Variants of an antibody Fv against a DUF6429 domain-containing protein

The target was a DUF6429 domain-containing protein from Pseudomonadota.

Target sequence: MEIDKEKVDEAVLALLHLTLHDEGRAWKSFDWETLNRLHEKGLIQSPVSKAKSVVFTDKGLKESERLLHQLFAKQL

Starting Fv, with heavy (H:) and light (L:) chains each numbered sequentially: VH: QVQLQQSGPRLVRPSQTLSLTCAISGDSVSSVALVWSWIRQSPSRGLEWLGRTSQTLSLRNKYAVSVESRITVNPDTSRNQFTLQLNSVTPEDTALYYCARIHLYGPLFGALDYWGQGTLVTVSS VL: QSALTQPASVSGSPGQSITISCTGTSSVDIGDHYVHWYQQHPDKAPKVLLYEDSKRPSGVSSRFSGSKSGNTASLTISGLQAEDQADYHCQSFDSSDRRVFGGGTKLTVL

Co-folded model of the target and the binder:
Amino acid sequence: MEIDKEKVDEAVLALLHLTLHDEGRAWKSFDWETLNRLHEKGLIQSPVSKAKSVVFTDKGLKESERLLHQLFAKQL
Amino acid sequence: QVQLQQSGPRLVRPSQTLSLTCAISGDSVSSVALVWSWIRQSPSRGLEWLGRTSQTLSLRNKYAVSVESRITVNPDTSRNQFTLQLNSVTPEDTALYYCARIHLYGPLFGALDYWGQGTLVTVSS
Amino acid sequence: QSALTQPASVSGSPGQSITISCTGTSSVDIGDHYVHWYQQHPDKAPKVLLYEDSKRPSGVSSRFSGSKSGNTASLTISGLQAEDQADYHCQSFDSSDRRVFGGGTKLTVL
């Protein structure tokens, strides 16, 4: 089975928004390679640290919210 | 240089609505990087965060439990300002009210880094 | 009420070190959240003293240091000076992403 990493990155970015805390941070709860790809896309600041959280960029915060709604919002 | 200039009444009667305005210069109220808050201070309760607004919708409409049934905080993009409305005030709402900025990515990462000058509001008959 | 607990007052003589504690309540676990510290002189708005538990803004003396262990954050002021006489406030977040403050600590320099 071949995994679509772009779909993984979108899902992970959306789920990071669910862990939003301290107004702009997300819990560091996914694998290094995915977080690094999000960083390379300019969506989070560098995940290389001892902090338990990653920091969204402007683009990342906006895109994470959009994807959360697109992928996971209940339809009425 | 960022400046927050507050305006609003200093005396409000019980049961009325307290309305305060925070005018922003040097920044935009609609910036994704910024969060805008109201805080009040009284001798009996110290500093009390009241609520915030933001361009990010999931951050809007978050208010302190003590006031959440009576408060709204709204941006006004056309005037580059944000407002506090606190309904049904009582003398316990007498306090020094501040507006403040949070820069999510600035050098002070999520702290309240710029504050307005403060507005002392007295709720009394 | 989800408040943080601080001592109401502390005092020290010039040159001494003092520590101000900030402890989460049963409804606020600051171990999972950053703590910010603010200094407030009389008749002035608070200003950021420390952010993210222990980081110092540019222009803040290295005499101010912060730490956090478990559900308690600490602000330490070494080499106490007269201008350190002020109110000190800790601030963190509850589990619903609301900002919460401690009750504040009045520091008196004897």

All structures and binding effects described here were computed by a predictive model, and none was measured at the bench.

The first variant, H:V32I, was predicted to bind about as well as the starting design, which remained the incumbent, the best design so far. In CDR-H1, H:Val32 had rested against the target's Asp58, whereas the longer isoleucine reached its Leu61 and Lys62. H:Tyr105 also lost a hydrogen bond to the backbone of target Phe56, so gains and losses may have cancelled.

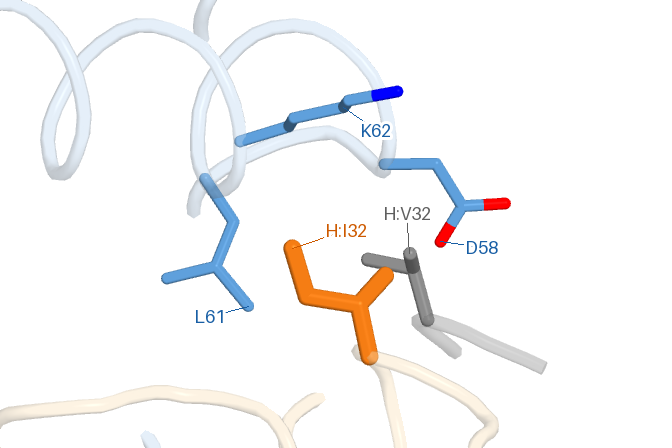
H:V32I is shown with the old side chain in gray, the new one in orange, and target residues Asp58, Leu61 and Lys62 in blue. Throughout, dashed lines are the polar contacts of just the one model drawn; the description keeps to bonds found in a majority of the models.

L:H33A, in CDR-L1, left predicted binding essentially unchanged and was not kept. L:His33 had formed a hydrogen bond with the target's Asp22, which alanine only grazed. That bond apparently contributed little, perhaps because water could replace it.

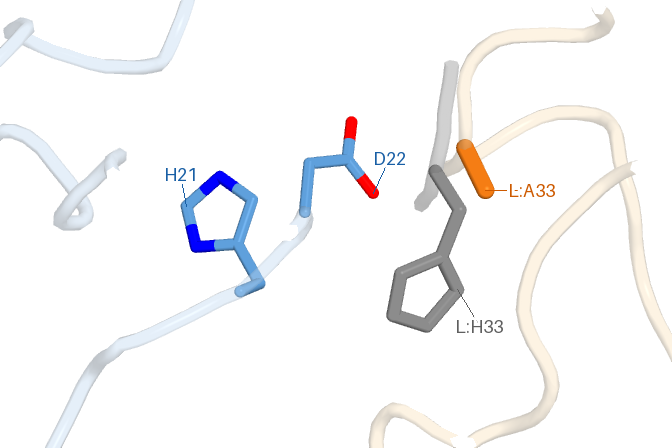
L:H33A is shown with target residues His21 and Asp22.

With H:R52S, in CDR-H2, the Fv was predicted to bind worse. H:Arg52 had lain against the target's Glu23 and formed a salt bridge with it. The variant could not be placed reliably on the target, but a short, neutral serine would be expected to forfeit that pairing.

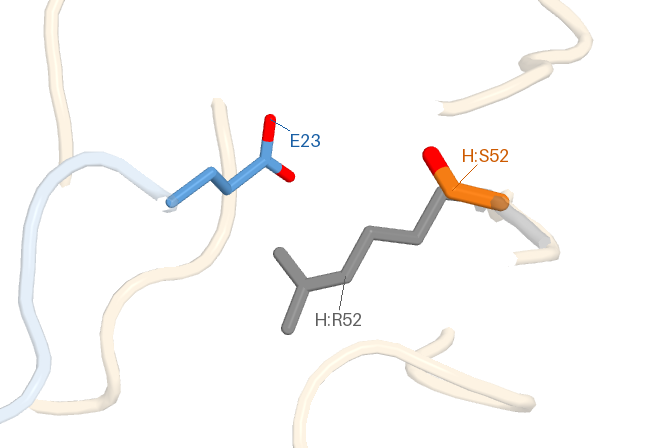
H:R52S is shown with target residue Glu23.

The mutation H:S58P, in the same loop, was predicted to make binding worse. H:Ser58 had hydrogen-bonded to the target's His17 and Glu65, engaging the latter through its backbone too. Proline has neither a hydroxyl nor a backbone NH, and it restricts loop shape. Any of these could explain the result, though the variant's binding position was uncertain.

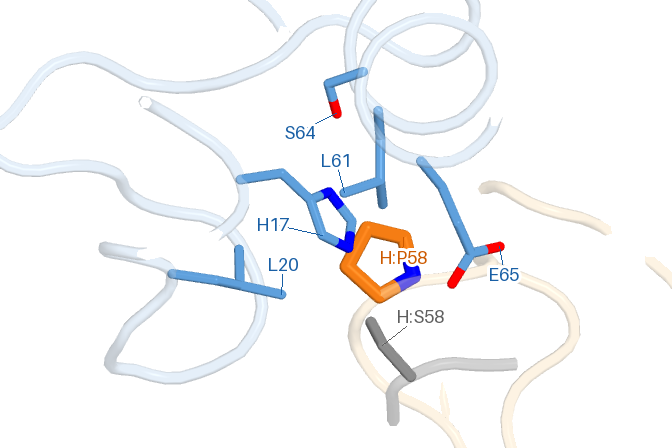
H:S58P is laid onto the incumbent's pose, with target residues including His17 and Glu65.

H:Y105L, in CDR-H3, was predicted to bind much like the incumbent and was set aside. H:Tyr105 had covered the target stretch from Val55 to Asp58, with hydrogen bonds to the backbone of Phe56 and Thr57. Leucine simply touched target Gln45 and Thr57, suggesting that nonpolar bulk sufficed here without a ring or hydroxyl.

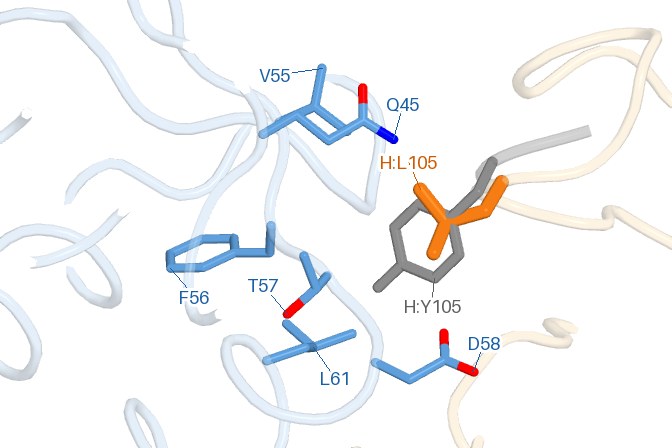
H:Y105L is shown with target residues including Gln45, Val55, Phe56, Thr57 and Asp58.

Worse binding was predicted for L:F93K, in CDR-L3. The ring of L:Phe93 had leaned on the target's Asp22 and Glu23. Lysine might seem a natural partner for these acids, but no dependable complex emerged. The position may have needed the ring's shape more than a complementary charge.

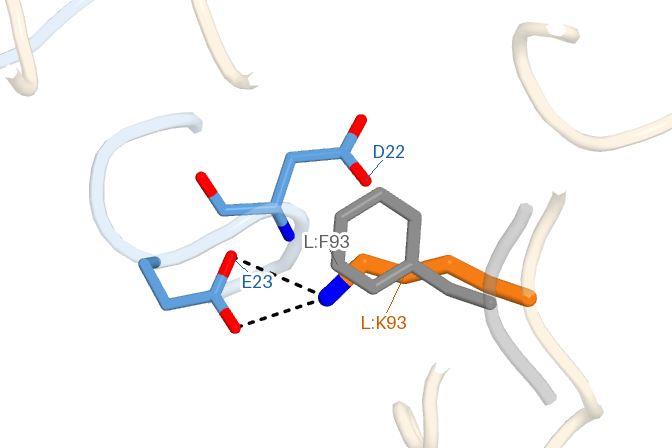
L:F93K is shown with target residues Asp22 and Glu23.

The H:R52H variant was predicted to bind worse, and its placement was unresolved. Histidine is shorter than arginine and mostly uncharged at neutral pH, so it probably could not maintain the salt bridge to the target's Glu23.

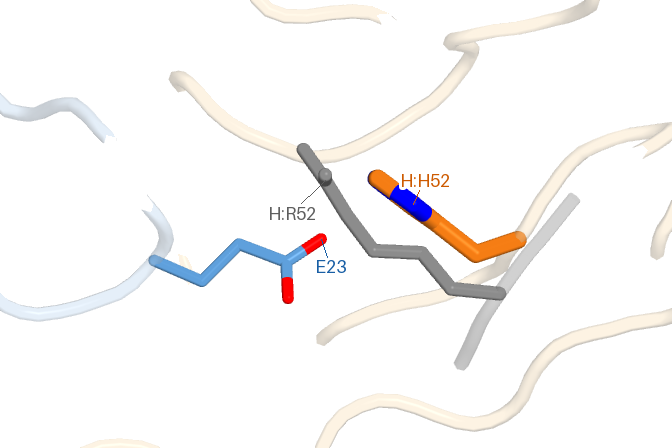
H:R52H is shown with target residue Glu23.

L:D97S, in CDR-L3, was predicted to bind better and became the incumbent. L:Asp97 had touched the target's His21 and Glu23 and hydrogen-bonded to the backbone of Asp22 and Glu23, but it also held a negative charge close to Asp22. Serine made no consistent target contact in this variant, while H:Val32 gained one with target Lys62. Relief from charge repulsion plausibly outweighed the lost hydrogen bonds.

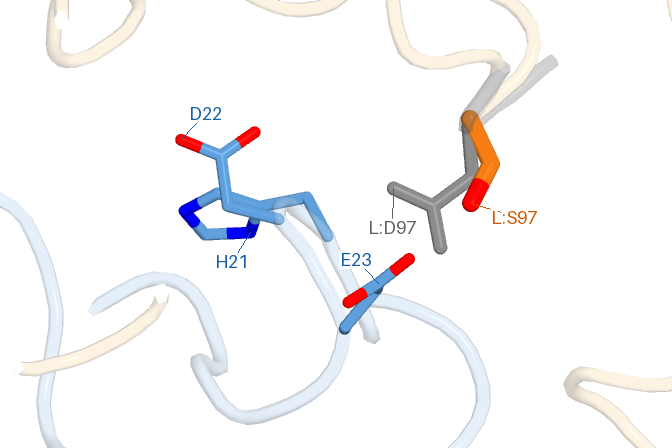
L:D97S is shown with target residues His21, Asp22 and Glu23.

On that background, L:H33K was predicted to bind worse. Histidine's hydrogen bond and packing with the target's Asp22 gave way to a salt bridge, and L:Ser97 gained a hydrogen bond to the backbone of the same residue. These contacts looked favorable and did not explain the outcome: a new salt bridge in a model need not mean a net gain.

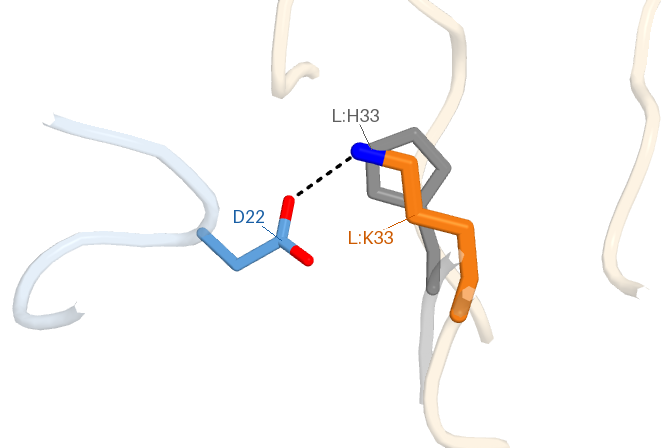
L:H33K is shown with target residue Asp22.

For H:R52K, the prediction was far worse binding. Lysine preserved the positive charge that had paired with the target's Glu23, yet yielded no trustworthy arrangement of the complex. Together with the serine and histidine results, this suggested a need for arginine's reach and its flat, hydrogen-bonding guanidinium group.

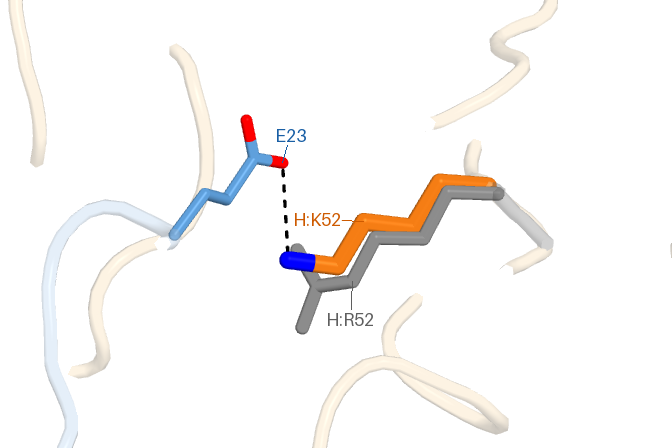
H:R52K is shown with target residue Glu23.

L:E52N, in CDR-L2, was predicted to bind far worse than the incumbent. L:Glu52 had formed a salt bridge with the target's Arg25, which the shorter, neutral asparagine could not reproduce. That loss was the likely cause, although the variant's own contacts could not be established.

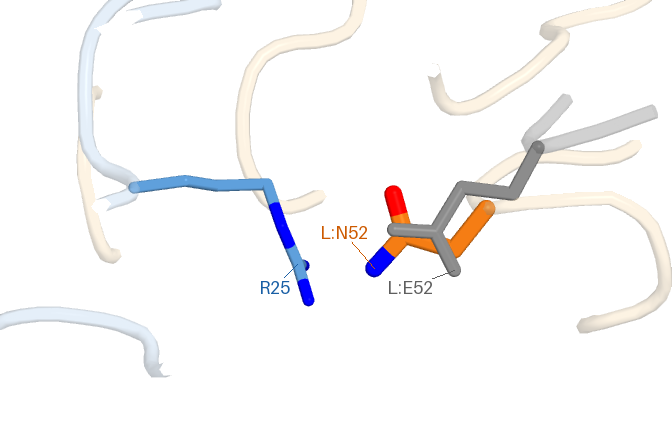
L:E52N is shown with target residue Arg25.

The variant carrying H:S58N was predicted to bind far worse and had no well-defined position on the target. Asparagine can form hydrogen bonds, but its larger amide may not have fitted where serine met the target's His17 and Glu65. Like the proline result, this pointed to a site with strict geometry.

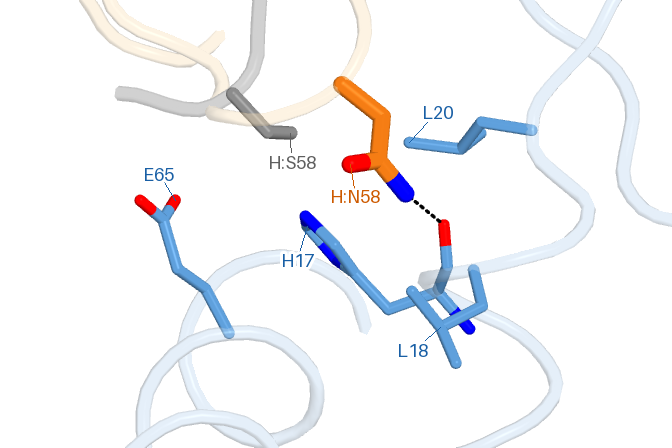
H:S58N is shown with target residues His17, Leu18, Leu20 and Glu65.

Better binding was predicted for H:F109V, in CDR-H3, and it joined L:D97S in the incumbent. H:Phe109 had only brushed the target's Gln45, whereas valine settled against its Gly24. Elsewhere, H:Val32 exchanged target Asp58, Leu61 and Lys62 for Glu65, and H:Leu57 gained contact with target Leu68 and His69. The smaller side chain may have let the heavy chain sit more comfortably along that target helix.

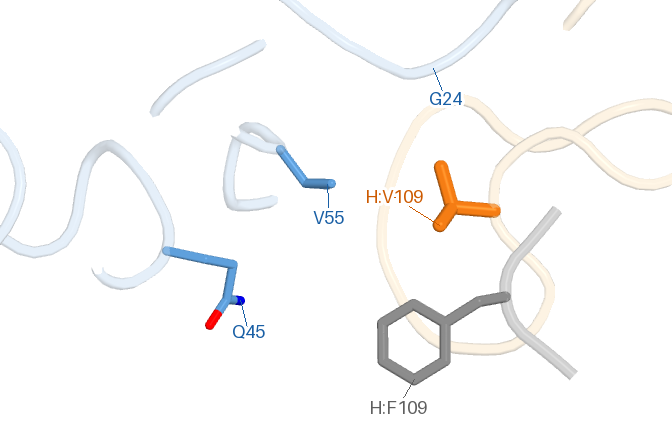
H:F109V is shown with target residues Gly24, Gln45 and Val55.

L:F93Y was predicted to bind far worse. Tyrosine lay against the target's Asp22 just as phenylalanine had, but other contacts shifted. H:Val32, H:Val35 and H:Leu57 lost their packing against target Glu65, Glu23 and Leu68, respectively, while H:Arg52 gained packing against target Glu23 and H:Leu59 against target Leu20. The added hydroxyl may have disturbed the overall fit, though the local contact did not show how.

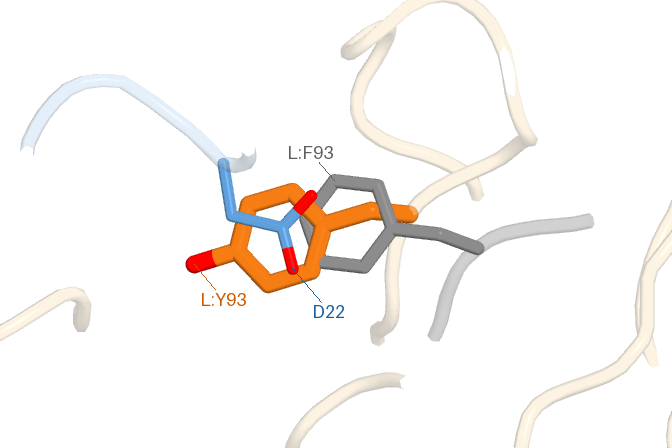
L:F93Y is shown with target residue Asp22.

H:V32I, now made alongside L:D97S and H:F109V, was predicted to bind better and was carried forward. Valine had touched the target's Glu65, and isoleucine kept that contact while extending to its Lys62. The same mutation had been neutral in the starting design, so the extra methyl group seemed useful only once this residue faced a different part of the helix.

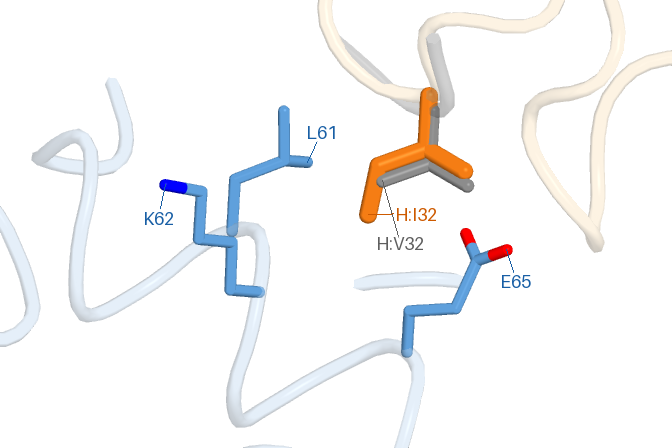
H:V32I is shown with target residues Leu61, Lys62 and Glu65.

When L:F93K was made in this incumbent, the Fv was predicted to bind far worse. The mutation removed the ring that had rested on the target's Asp22, and the model could not position the variant with any assurance. Both lysine and tyrosine added polarity at a site that appeared to prefer a plain, nonpolar ring.

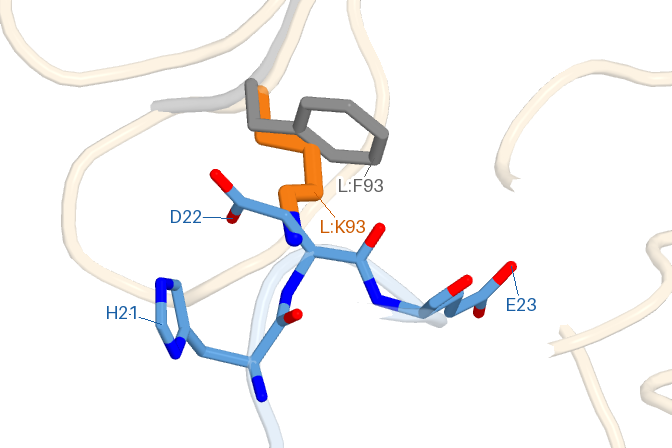
L:F93K is laid onto the incumbent's pose, with target residues His21, Asp22 and Glu23.

The best design overall was H:V32I + H:F109V + L:D97S. It was predicted to bind far better than the starting Fv, with moderate confidence in its modelled interface.

Its sequence was: VH: QVQLQQSGPRLVRPSQTLSLTCAISGDSVSSIALVWSWIRQSPSRGLEWLGRTSQTLSLRNKYAVSVESRITVNPDTSRNQFTLQLNSVTPEDTALYYCARIHLYGPLVGALDYWGQGTLVTVSS VL: QSALTQPASVSGSPGQSITISCTGTSSVDIGDHYVHWYQQHPDKAPKVLLYEDSKRPSGVSSRFSGSKSGNTASLTISGLQAEDQADYHCQSFDSSSRRVFGGGTKLTVL

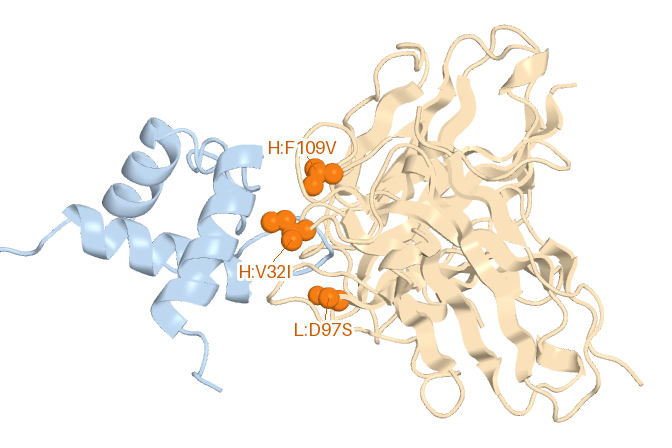
The whole final complex is shown with the target in pale blue, the binder in pale orange, and the side chains of H:V32I + H:F109V + L:D97S as orange spheres.

Taken together, the predictions favored a binder that closely matched the target's charged loop from Asp22 to Arg25. In the final model, H:Arg52 and L:Arg99 formed salt bridges with target Glu23, and L:Glu52 paired with target Arg25, although L:Arg99 was never varied. Beside target Asp22, the preference was for the nonpolar ring of L:Phe93 and the small, neutral L:Ser97, which hydrogen-bonded to that aspartate in the final complex. The compact H:Val109 suited target Gly24.

Along the target's helices, the predictions favored the small hydroxyl side chain of H:Ser58 next to target His17, and the branched, nonpolar H:Ile32 against target Lys62 and Glu65 once the other retained mutations were present. H:Leu57 added packing against target Glu65, Leu68 and His69. L:His33 and H:Tyr105 seemed less critical, tolerating alanine and leucine, respectively, in the starting design.

The predictions argued against an acid at L:97, lysine at L:33, and added charge or a hydroxyl at L:93. They also favored leaving H:Arg52, H:Ser58 and L:Glu52 intact, since even chemically similar replacements were predicted to bind far worse.